Mutations at a greasy helical surface with a charged flank: an antibody Fv against a DUF2624 domain-containing protein

The target was a DUF2624 domain-containing protein from Bacillaceae, a small and largely helical chain that may be one domain of a longer protein. Its binding site poses a mixed chemical problem. Phenylalanine, leucine and methionine side chains form a greasy surface that rewards close, water-excluding contact, but arginine, glutamate and tyrosine lie alongside, and such groups lose favorable contacts with water if they are buried without polar partners. Both ends of the chain also reach the site, and there the exposed backbone can form hydrogen bonds. A binder must therefore be greasy in some places and polar in others.

The sequence of the target was: MKFLQHFINQRVQTITAEELLKYADGLDIPLRRREAEEIAFRLRRRRVDLFDEYQREELLREVADITGEQTARKLQKLLAMFE

The binder was an antibody Fv, made of a heavy and a light variable domain. Its starting sequence was: VH: QVQLPESGPRLVKPSETLSLTCSVSGEDIKFSLAFWTWIRQHPGKGLEWIGNIDPGGTTYYSPSLKTRLTISIDTSKNQFYLRLNSATAADTAVYYCARFRIEVSSSLKPMLGLDVWGQGTTVTVSS VL: DIVMTQSPLSLPVTPGEPASISCRSSQSLLASNGNSYLDWYLQKPGQSPQLLIYLASNRASGVPDRFSGSGSGTYFTLKISRVEAEDVGVYYCMQSLQAIHTFGQGTKVEIK

Backbone model:
């Protein structure tokens, strides 16, 4: 399991707005280009451990501020699959 | 649609390095959600997991081979590689490359496993 | 390393009859998310292996529904409800809970 978490954290570190839009479309999660650009910009500026409770909740709050609560909740469910 | 042909010398002399290439087609490994995997099978024996590499270059190796083993990736060529130093007759096997997928369905269910395999290439280590 | 032990190692079968293969792990494969990280593979004669079951019980795409997987933790079963001649080959379980994956020894299924 930790190797999957490491993989996810590394992917997030370099993820682009185009990749976010592609993944969101494939998962039927509404995401606008401007929102994807803002999320990717914030992720690239720091190293995030999505499986640390504090860092995860902080990111989810930022995602909710950008996209709304529904999208943040879907992201929370997605991350829970790999805990 | 994704294909993983293995290639490289089929005969290796003892003490030399066994080197294989897996050429990936139908998918861009740089952006893949996968671990790119090497597996071997000795004559008449079962499957042995050798190791894998993710697109970012992180590797995991079987402990029995770790001291002789290097797995590497070149995303610009869409290839990943196996290098096994100091070959002996005990390294004679069919070598497979395979994709260990890490995907999620639209219903938010994980999809894992070695879902695509190469055809395998036989490597003989002999004088 | 997690050691995977299959039983039986050889399984002669009669077409139309059920078959069952077991796999035991030296450590629990159950993660906190409720999934057991156990796959089943089939290698038909002269072919590369193919994925049958992932996460203990999910059939891979194109796998007939006569194949089913069950179990959790340390004990897992692959069942074939009605064996067909095309089901002959060697079946392997594999754990992927840890970064270092390990296969079972294989179970050779052949027609009596």
């Amino acid at each position: 399991m930790k190797f999957l978490q490491h993989f996810i954290n590394q992917r997030v570190q370099t993820i682009t707005a185009e990749e976010l839009l592609k993944y969101a479309d494939g998962l039927d999660i509404p995401l606008r280009r401007r929102e994807a650009e803002e999320i990717a910009f914030r992720l690239r500026r720091r190293r995030v451990d999505l499986f640390d409770e504090y860092q995860r909740e902080e990111l989810l709050r930022e995602v909710a501020d950008i996209t709304g609560e529904q999208t943040a909740r879907k992201l929370q469910k997605l991350l829970a699959m790999f805990e | 649609q994704v294909q993983l042909p293995e290639s490289g010398p089929r005969l290796v002399k003892p003490s030399e390095t066994l080197s294989l290439t897996c050429s990936v087609s139908g998918e861009d490994i740089k952006f893949s959600l996968a671990f790119w995997t090497w597996i071997r099978q000795h004559p008449g024996k079962g499957l042995e997991w050798i190791g894998n590499i993710d697109p970012g270059g992180t590797t995991y190796y079987s402990p029995s081979l770790k001291t002789r083993l290097t797995i590497s990736i070149d995303t610009s060529k869409n290839q990943f590689y196996l290098r096994l130093n100091s070959a002996t007759a005990a390294d004679t096997a069919v070598y497979y490359c395979a994709r260990f997928r890490i995907e999620v369905s639209s219903s938010l269910k994980p999809m894992l496993g070695l879902d695509v395999w190469g055809q395998g290439t036989t490597v003989t280590v002999s004088s | 390393d997690i050691v995977m032990t299959q039983s039986p190692l050889s399984l002669p079968v009669t077409p139309g009859e059920p078959a069952s293969i077991s796999c035991r792990s030296s450590q629990s494969l159950l993660a906190s998310n409720g999934n057991s990280y156990l796959d089943w593979y089939l290698q038909k004669p002269g072919q590369s292996p193919q994925l049958l079951i992932y996460l203990a019980s999910n059939r891979a795409s194109g796998v007939p529904d006569r194949f089913s997987g069950s179990g959790s933790g340390t004990y897992f079963t692959l069942k074939i409800s009605r064996v067909e001649a095309e089901d002959v080959g060697v079946y392997y379980c594999m754990q992927s809970l840890q970064a270092i994956h390990t296969f079972g020894q294989g179970t050779k299924v052949e027609i009596k």

Residues are numbered sequentially along each chain. All structures and all judgments of binding described here were computed, and none was measured. Each trial began from the best design so far, called the parent sequence.

In the starting model, heavy-chain L33, F35, I102 and V104 covered much of the greasy surface, touching target residues that included F3, F7, L27 and F82. Heavy-chain Y60 lay against target F3, and heavy-chain F31 against target E19. The light chain held the two ends of the target: L97 paired backbone to backbone with target M1, while the side chains of S32 and N33 bonded to the backbone of E83 and M81.

The first trial tested A to L at heavy-chain position 34, in CDR-H1. With this mutation in place, the binder was predicted to underperform the parent sequence by a wide margin. A34 had only grazed target F7, and L34 did no more, although the backbone of neighboring K30 gained a hydrogen bond to R11. The larger side chain may have been hard to accommodate at a position that offered it no new target contact. The parent sequence was kept.

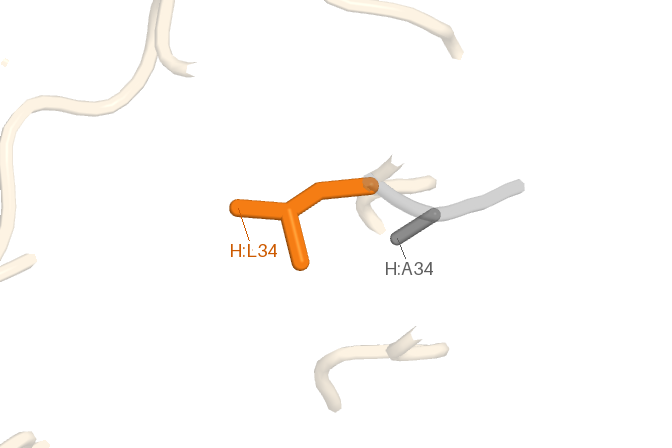
Heavy-chain A to L at position 34, with the old side chain in gray and the new one in orange; no target residue, which would be blue, is close enough to be drawn. These views use one predicted model apiece and draw its polar contacts as dashes; the description keeps to bonds found in a majority of the models.

The next trial combined three mutations: S to N at heavy-chain position 32, Y to D at heavy-chain position 60, and A to G at light-chain position 31. Together they probably impaired binding severely, according to the prediction. Y60 had packed against target F3, while S32 and light-chain A31 had made only slight contacts, with F7 and R11 and with M1. The variant gave no reliable model of the complex. Replacing an aromatic ring with a charged aspartate beside F3 may have contributed, but the trial could not separate the three mutations. The parent sequence stayed unchanged.

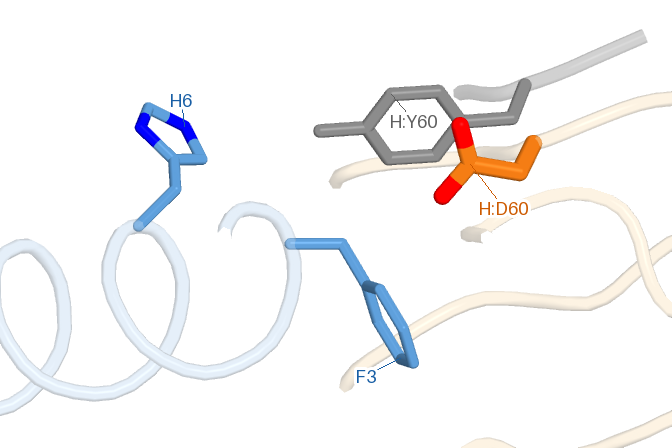
Heavy-chain Y to D at position 60, shown with target residues F3 and H6.

S to W at heavy-chain position 32 followed. The variant was set against the parent sequence, and its predicted binding was found to be inferior. S32 had lightly touched F7 and R11; W32 packed against R11, I15 and Y23 and formed a hydrogen bond to Y23. These gains came with losses elsewhere, as heavy-chain F31 left E19 and light-chain L97 lost its backbone pairing with M1. The bulk of tryptophan possibly cost more in displaced contacts than it returned. The mutation was not carried forward.

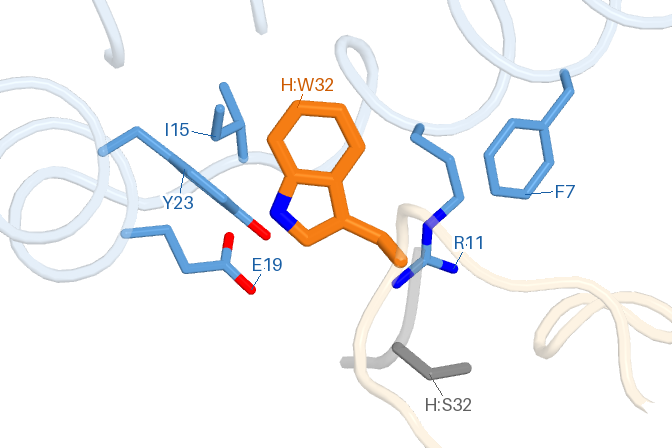
Heavy-chain S to W at position 32, shown with target residues F7, R11, I15, E19 and Y23.

In the light chain, H to K was then tried at position 101, in CDR-L3. With K101 in place, the binder appeared to match the parent sequence in the predictions. Both side chains only brushed target F3. Heavy-chain T58 gained packing and a hydrogen bond with H6, while light-chain L97 lost its backbone bond with M1, and these changes may have offset one another. The parent sequence was retained.

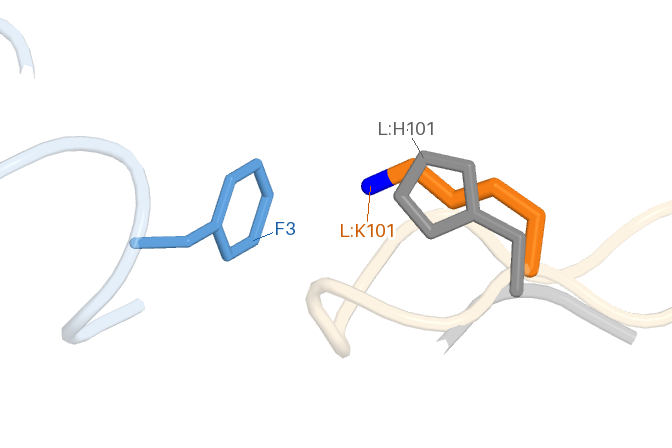
Light-chain H to K at position 101, shown with target residue F3.

Another trial changed three residues of CDR-H1 at once: F to Y at position 31, L to Q at position 33, and A to D at position 34. With all three in place, the binder was predicted to underperform the parent sequence by a wide margin. F31 had packed on E19, L33 on F7 and Y23, and A34 had grazed F7. No dependable model of the new complex emerged, so the replacement contacts were unknown. The charge introduced at position 34 may have been costly, since the uncharged leucine had also fared badly there, but the shares of the three mutations remained unresolved. The parent sequence stood.

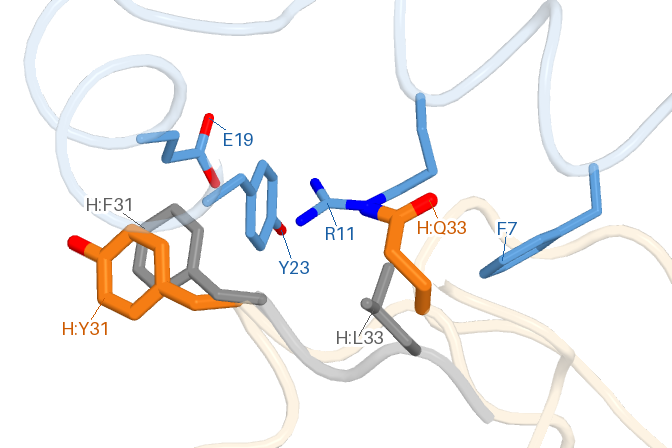
Heavy-chain F to Y at position 31 and L to Q at position 33, laid onto the pose of the earlier design, with target residues F7, R11, E19 and Y23.

N to L at light-chain position 33, in CDR-L1, probably impaired binding, according to the prediction. The side chain of N33 had packed on M81 and bonded to its backbone. L33 packed on A80 and M81, but a hydrocarbon side chain cannot form a hydrogen bond, and the loss of that bond is a plausible reason for the decline. N33 was kept.

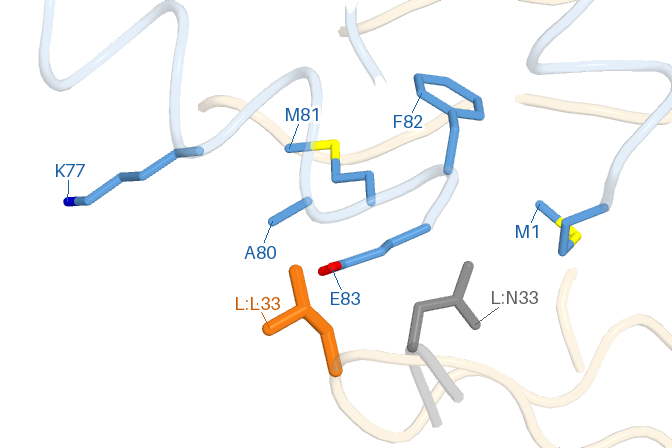
Light-chain N to L at position 33, shown with target residues M1, K77, A80, M81, F82 and E83.

The following trial joined G to S at heavy-chain position 56, in CDR-H2, with S to R at position 32 and N to S at position 33 of the light chain. This variant was set against the parent sequence, and its predicted binding was found to be superior. S56 lightly touched Q10, where glycine had made no steady contact. R32 packed on E83 and paired with it through the backbone, replacing the side-chain bond of S32. S33 kept both the packing on M81 and the bond to its backbone, and added a backbone pairing with E83. The opposite charges of arginine and glutamate may have helped, though the three contributions were not separated. All three mutations entered the new parent sequence.

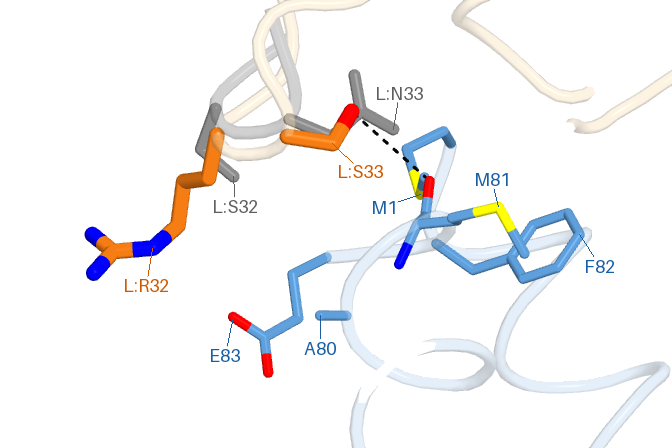
Light-chain S to R at position 32 and N to S at position 33, shown with target residues M1, A80, M81, F82 and E83.

On this background, L to N was tried at heavy-chain position 33. With N33 in place, the binder appeared to outbind the parent sequence in the predictions. L33 had packed on F7, R11 and Y23. N33 still packed on F7, but met R11 and Y23 through hydrogen bonds, and S56 gained a bond to Q10. An amide probably suited these polar neighbors better than a hydrocarbon did. N33 joined the parent sequence.

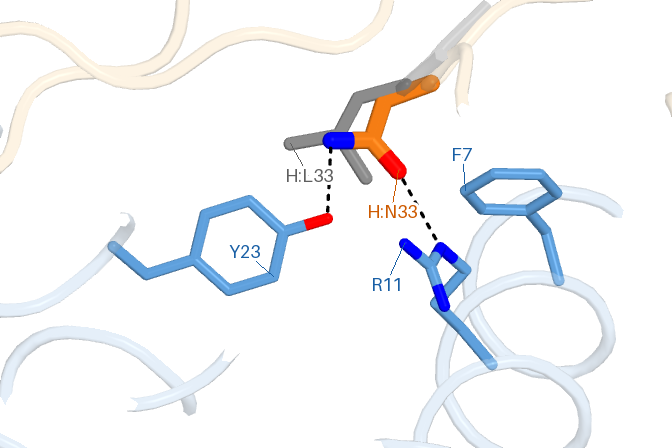
Heavy-chain L to N at position 33, shown with target residues F7, R11 and Y23.

N to Y at light-chain position 35 came next. With Y35 in place, the binder was predicted to match the parent sequence. N35 had scarcely met M81, whereas Y35 packed on it, as did heavy-chain V104. The contacts do not show why this extra packing brought no predicted gain. The parent sequence was unchanged.

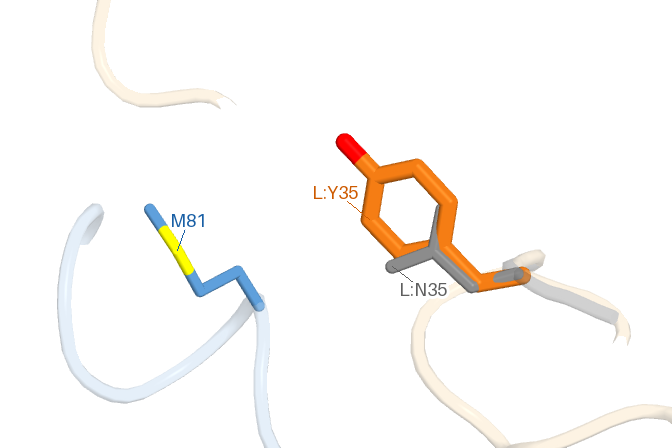
Light-chain N to Y at position 35, shown with target residue M81.

P to L at heavy-chain position 110, in CDR-H3, probably made no difference to binding, according to the prediction. P110 had packed on M81 and F82, and L110 kept only F82. Around it, V104 gained M81 and I102 exchanged F7 for F82, while L108 lost L27 and the backbone of S32 bonded to R11. One greasy side chain had replaced another, and the rearranged contacts may have balanced. P110 was retained.

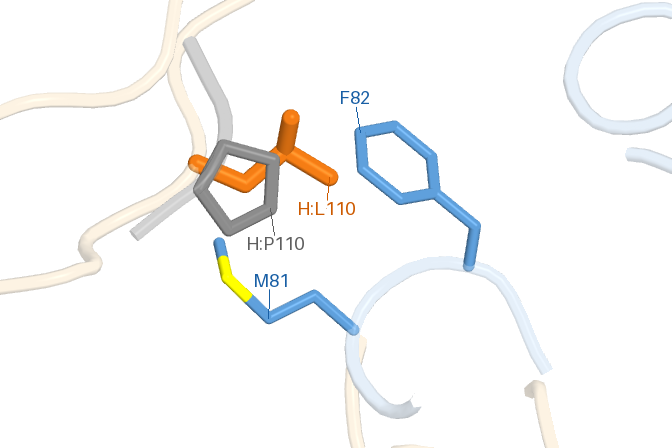
Heavy-chain P to L at position 110, shown with target residues M81 and F82.

Light-chain position 101 was then revisited with H to M. The variant was set against the parent sequence, and its predicted binding was found to be inferior. H101 and M101 both packed on F3, but heavy-chain F100 lost its own contact with that residue. This lost aromatic contact may have contributed, although the contacts give no full explanation. H101 stayed.

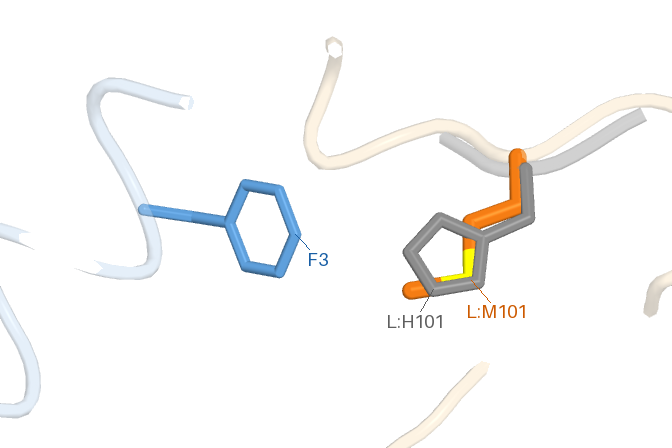
Light-chain H to M at position 101, shown with target residue F3.

A further trial combined K to E at heavy-chain position 30, P to L at heavy-chain position 110, and L to I at light-chain position 97. With the three in place, the binder appeared to match the parent sequence in the predictions. E30 grazed R11, which K30 had not steadily touched. L110 again kept F82 but not M81, and I97 preserved both the packing and the backbone pairing of L97 with M1. Isoleucine and leucine are similar in size and greasiness, which may explain why that contact survived. None of the three was carried forward.

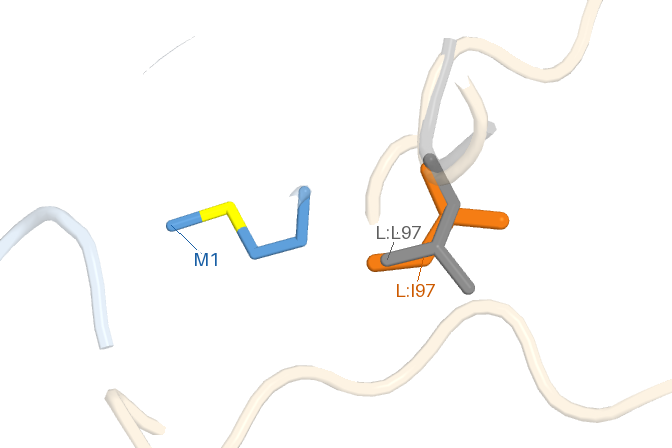
Light-chain L to I at position 97, shown with target residue M1.

The next combination was K to E at heavy-chain position 109 with N to Y at position 35 and Y to V at position 37 of the light chain. With these mutations, the binder was predicted to match the parent sequence. E109 grazed M81, where K109 had made no steady contact, and Y35 packed on M81. V37 kept M1 but lost L4, as expected of a smaller side chain, though heavy-chain L112 then reached L4. The bonds from S56 to Q10 and from L97 to M1 disappeared. Gains and losses may have cancelled, and the parent sequence was kept.

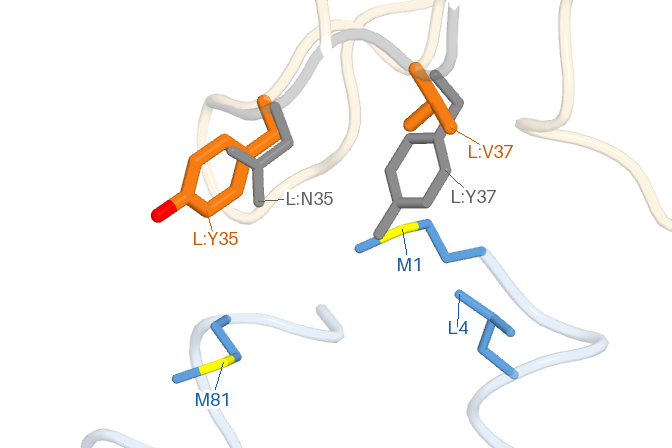
Light-chain Y to V at position 37 and N to Y at position 35, shown with target residues M1, L4 and M81.

A to W at light-chain position 99, in CDR-L3, probably impaired binding severely, according to the prediction. A99 had packed on F3; W99 packed on both K2 and F3, and the backbone of heavy-chain F31 gained a bond to R11. Even so, the bond from S56 to Q10 was lost. The indole was possibly too large for a place that alanine had filled. A99 remained in the parent sequence.

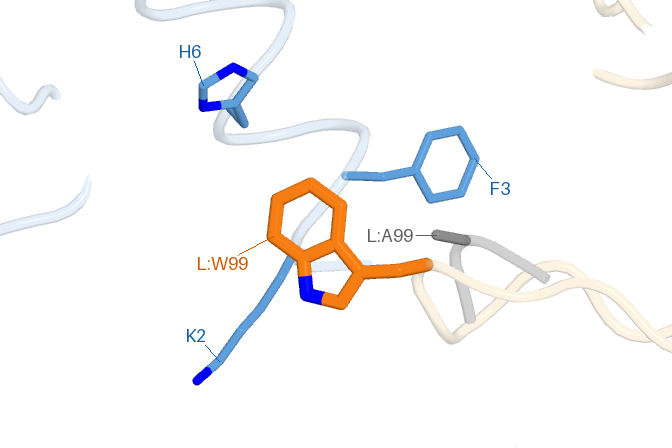
Light-chain A to W at position 99, shown with target residues K2, F3 and H6.

Heavy-chain position 34 was examined again with A to M. The variant was set against the parent sequence, and its predicted binding was found to be far inferior. The slight touch of A34 on F7 vanished, and M34 met no target residue steadily, although V104 gained packing on M81. As with leucine, the larger side chain may simply have fitted poorly. A34 was kept.

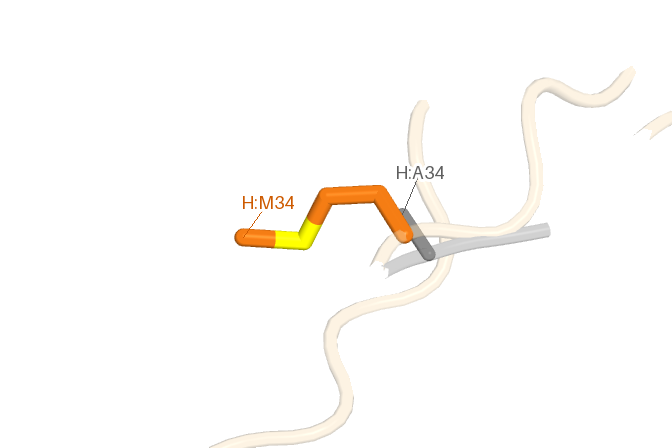
Heavy-chain A to M at position 34, with no target residue close enough to be drawn.

The best design overall was therefore the one reached with N at heavy-chain position 33, which also carried S56 in the heavy chain and R32 and S33 in the light chain. It was predicted to bind far better than the starting design, and its modelled interface was confident. Its sequence was: VH: QVQLPESGPRLVKPSETLSLTCSVSGEDIKFSNAFWTWIRQHPGKGLEWIGNIDPSGTTYYSPSLKTRLTISIDTSKNQFYLRLNSATAADTAVYYCARFRIEVSSSLKPMLGLDVWGQGTTVTVSS VL: DIVMTQSPLSLPVTPGEPASISCRSSQSLLARSGNSYLDWYLQKPGQSPQLLIYLASNRASGVPDRFSGSGSGTYFTLKISRVEAEDVGVYYCMQSLQAIHTFGQGTKVEIK

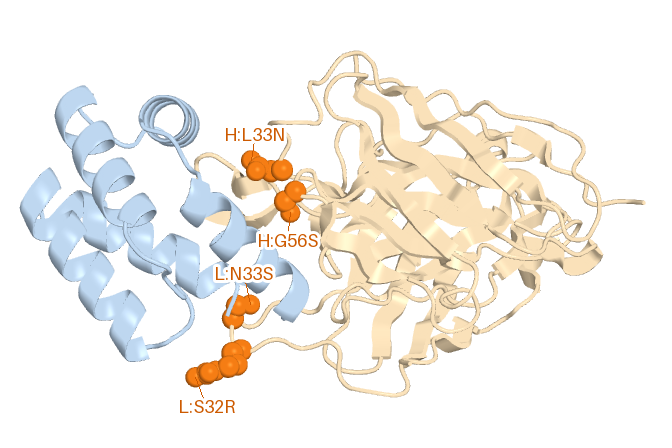
The whole final complex, with the target in pale blue, the binder in pale orange, and the side chains that differ from the start as orange spheres.

For this target, the predictions favored a greasy core edged with polar contacts. In the final model, heavy-chain F35, Y60, F100, I102 and V104 supplied aromatic and aliphatic packing on F3, L4, F7, L27, L78 and F82. Most of these positions were never varied, so their importance is inferred from contacts alone; Y60 was lost only in a combination that failed. Heavy-chain position 33 favored a side chain that could both pack on F7 and bond to R11 and Y23. Asparagine did so, while the poor showing of glutamine came alongside two other changes and says little about glutamine itself.

At the ends of the target, the predictions favored light-chain contacts that engaged the backbone. Position 33 favored a small polar serine or the original asparagine over leucine, and arginine at position 32 was promising beside E83, though it and S33 were tested only together with S56. At light-chain position 97, isoleucine could stand in for leucine, at least within a combination.

The clearest warnings concerned size. Heavy-chain position 34 favored alanine, since leucine and methionine each did far worse alone, and light-chain position 99 favored alanine over tryptophan. Tryptophan at heavy-chain position 32 was also unfavorable, despite its added contacts. Light-chain position 101 was less clear, as lysine was tolerated in the starting background and methionine was unfavorable in the later one. Leucine at heavy-chain position 110 and tyrosine at light-chain position 35 were tolerated without benefit. More contact was thus no guarantee of better predicted binding: the predictions favored keeping tight positions small, matching polar groups with polar partners, and preserving the contacts around each mutation.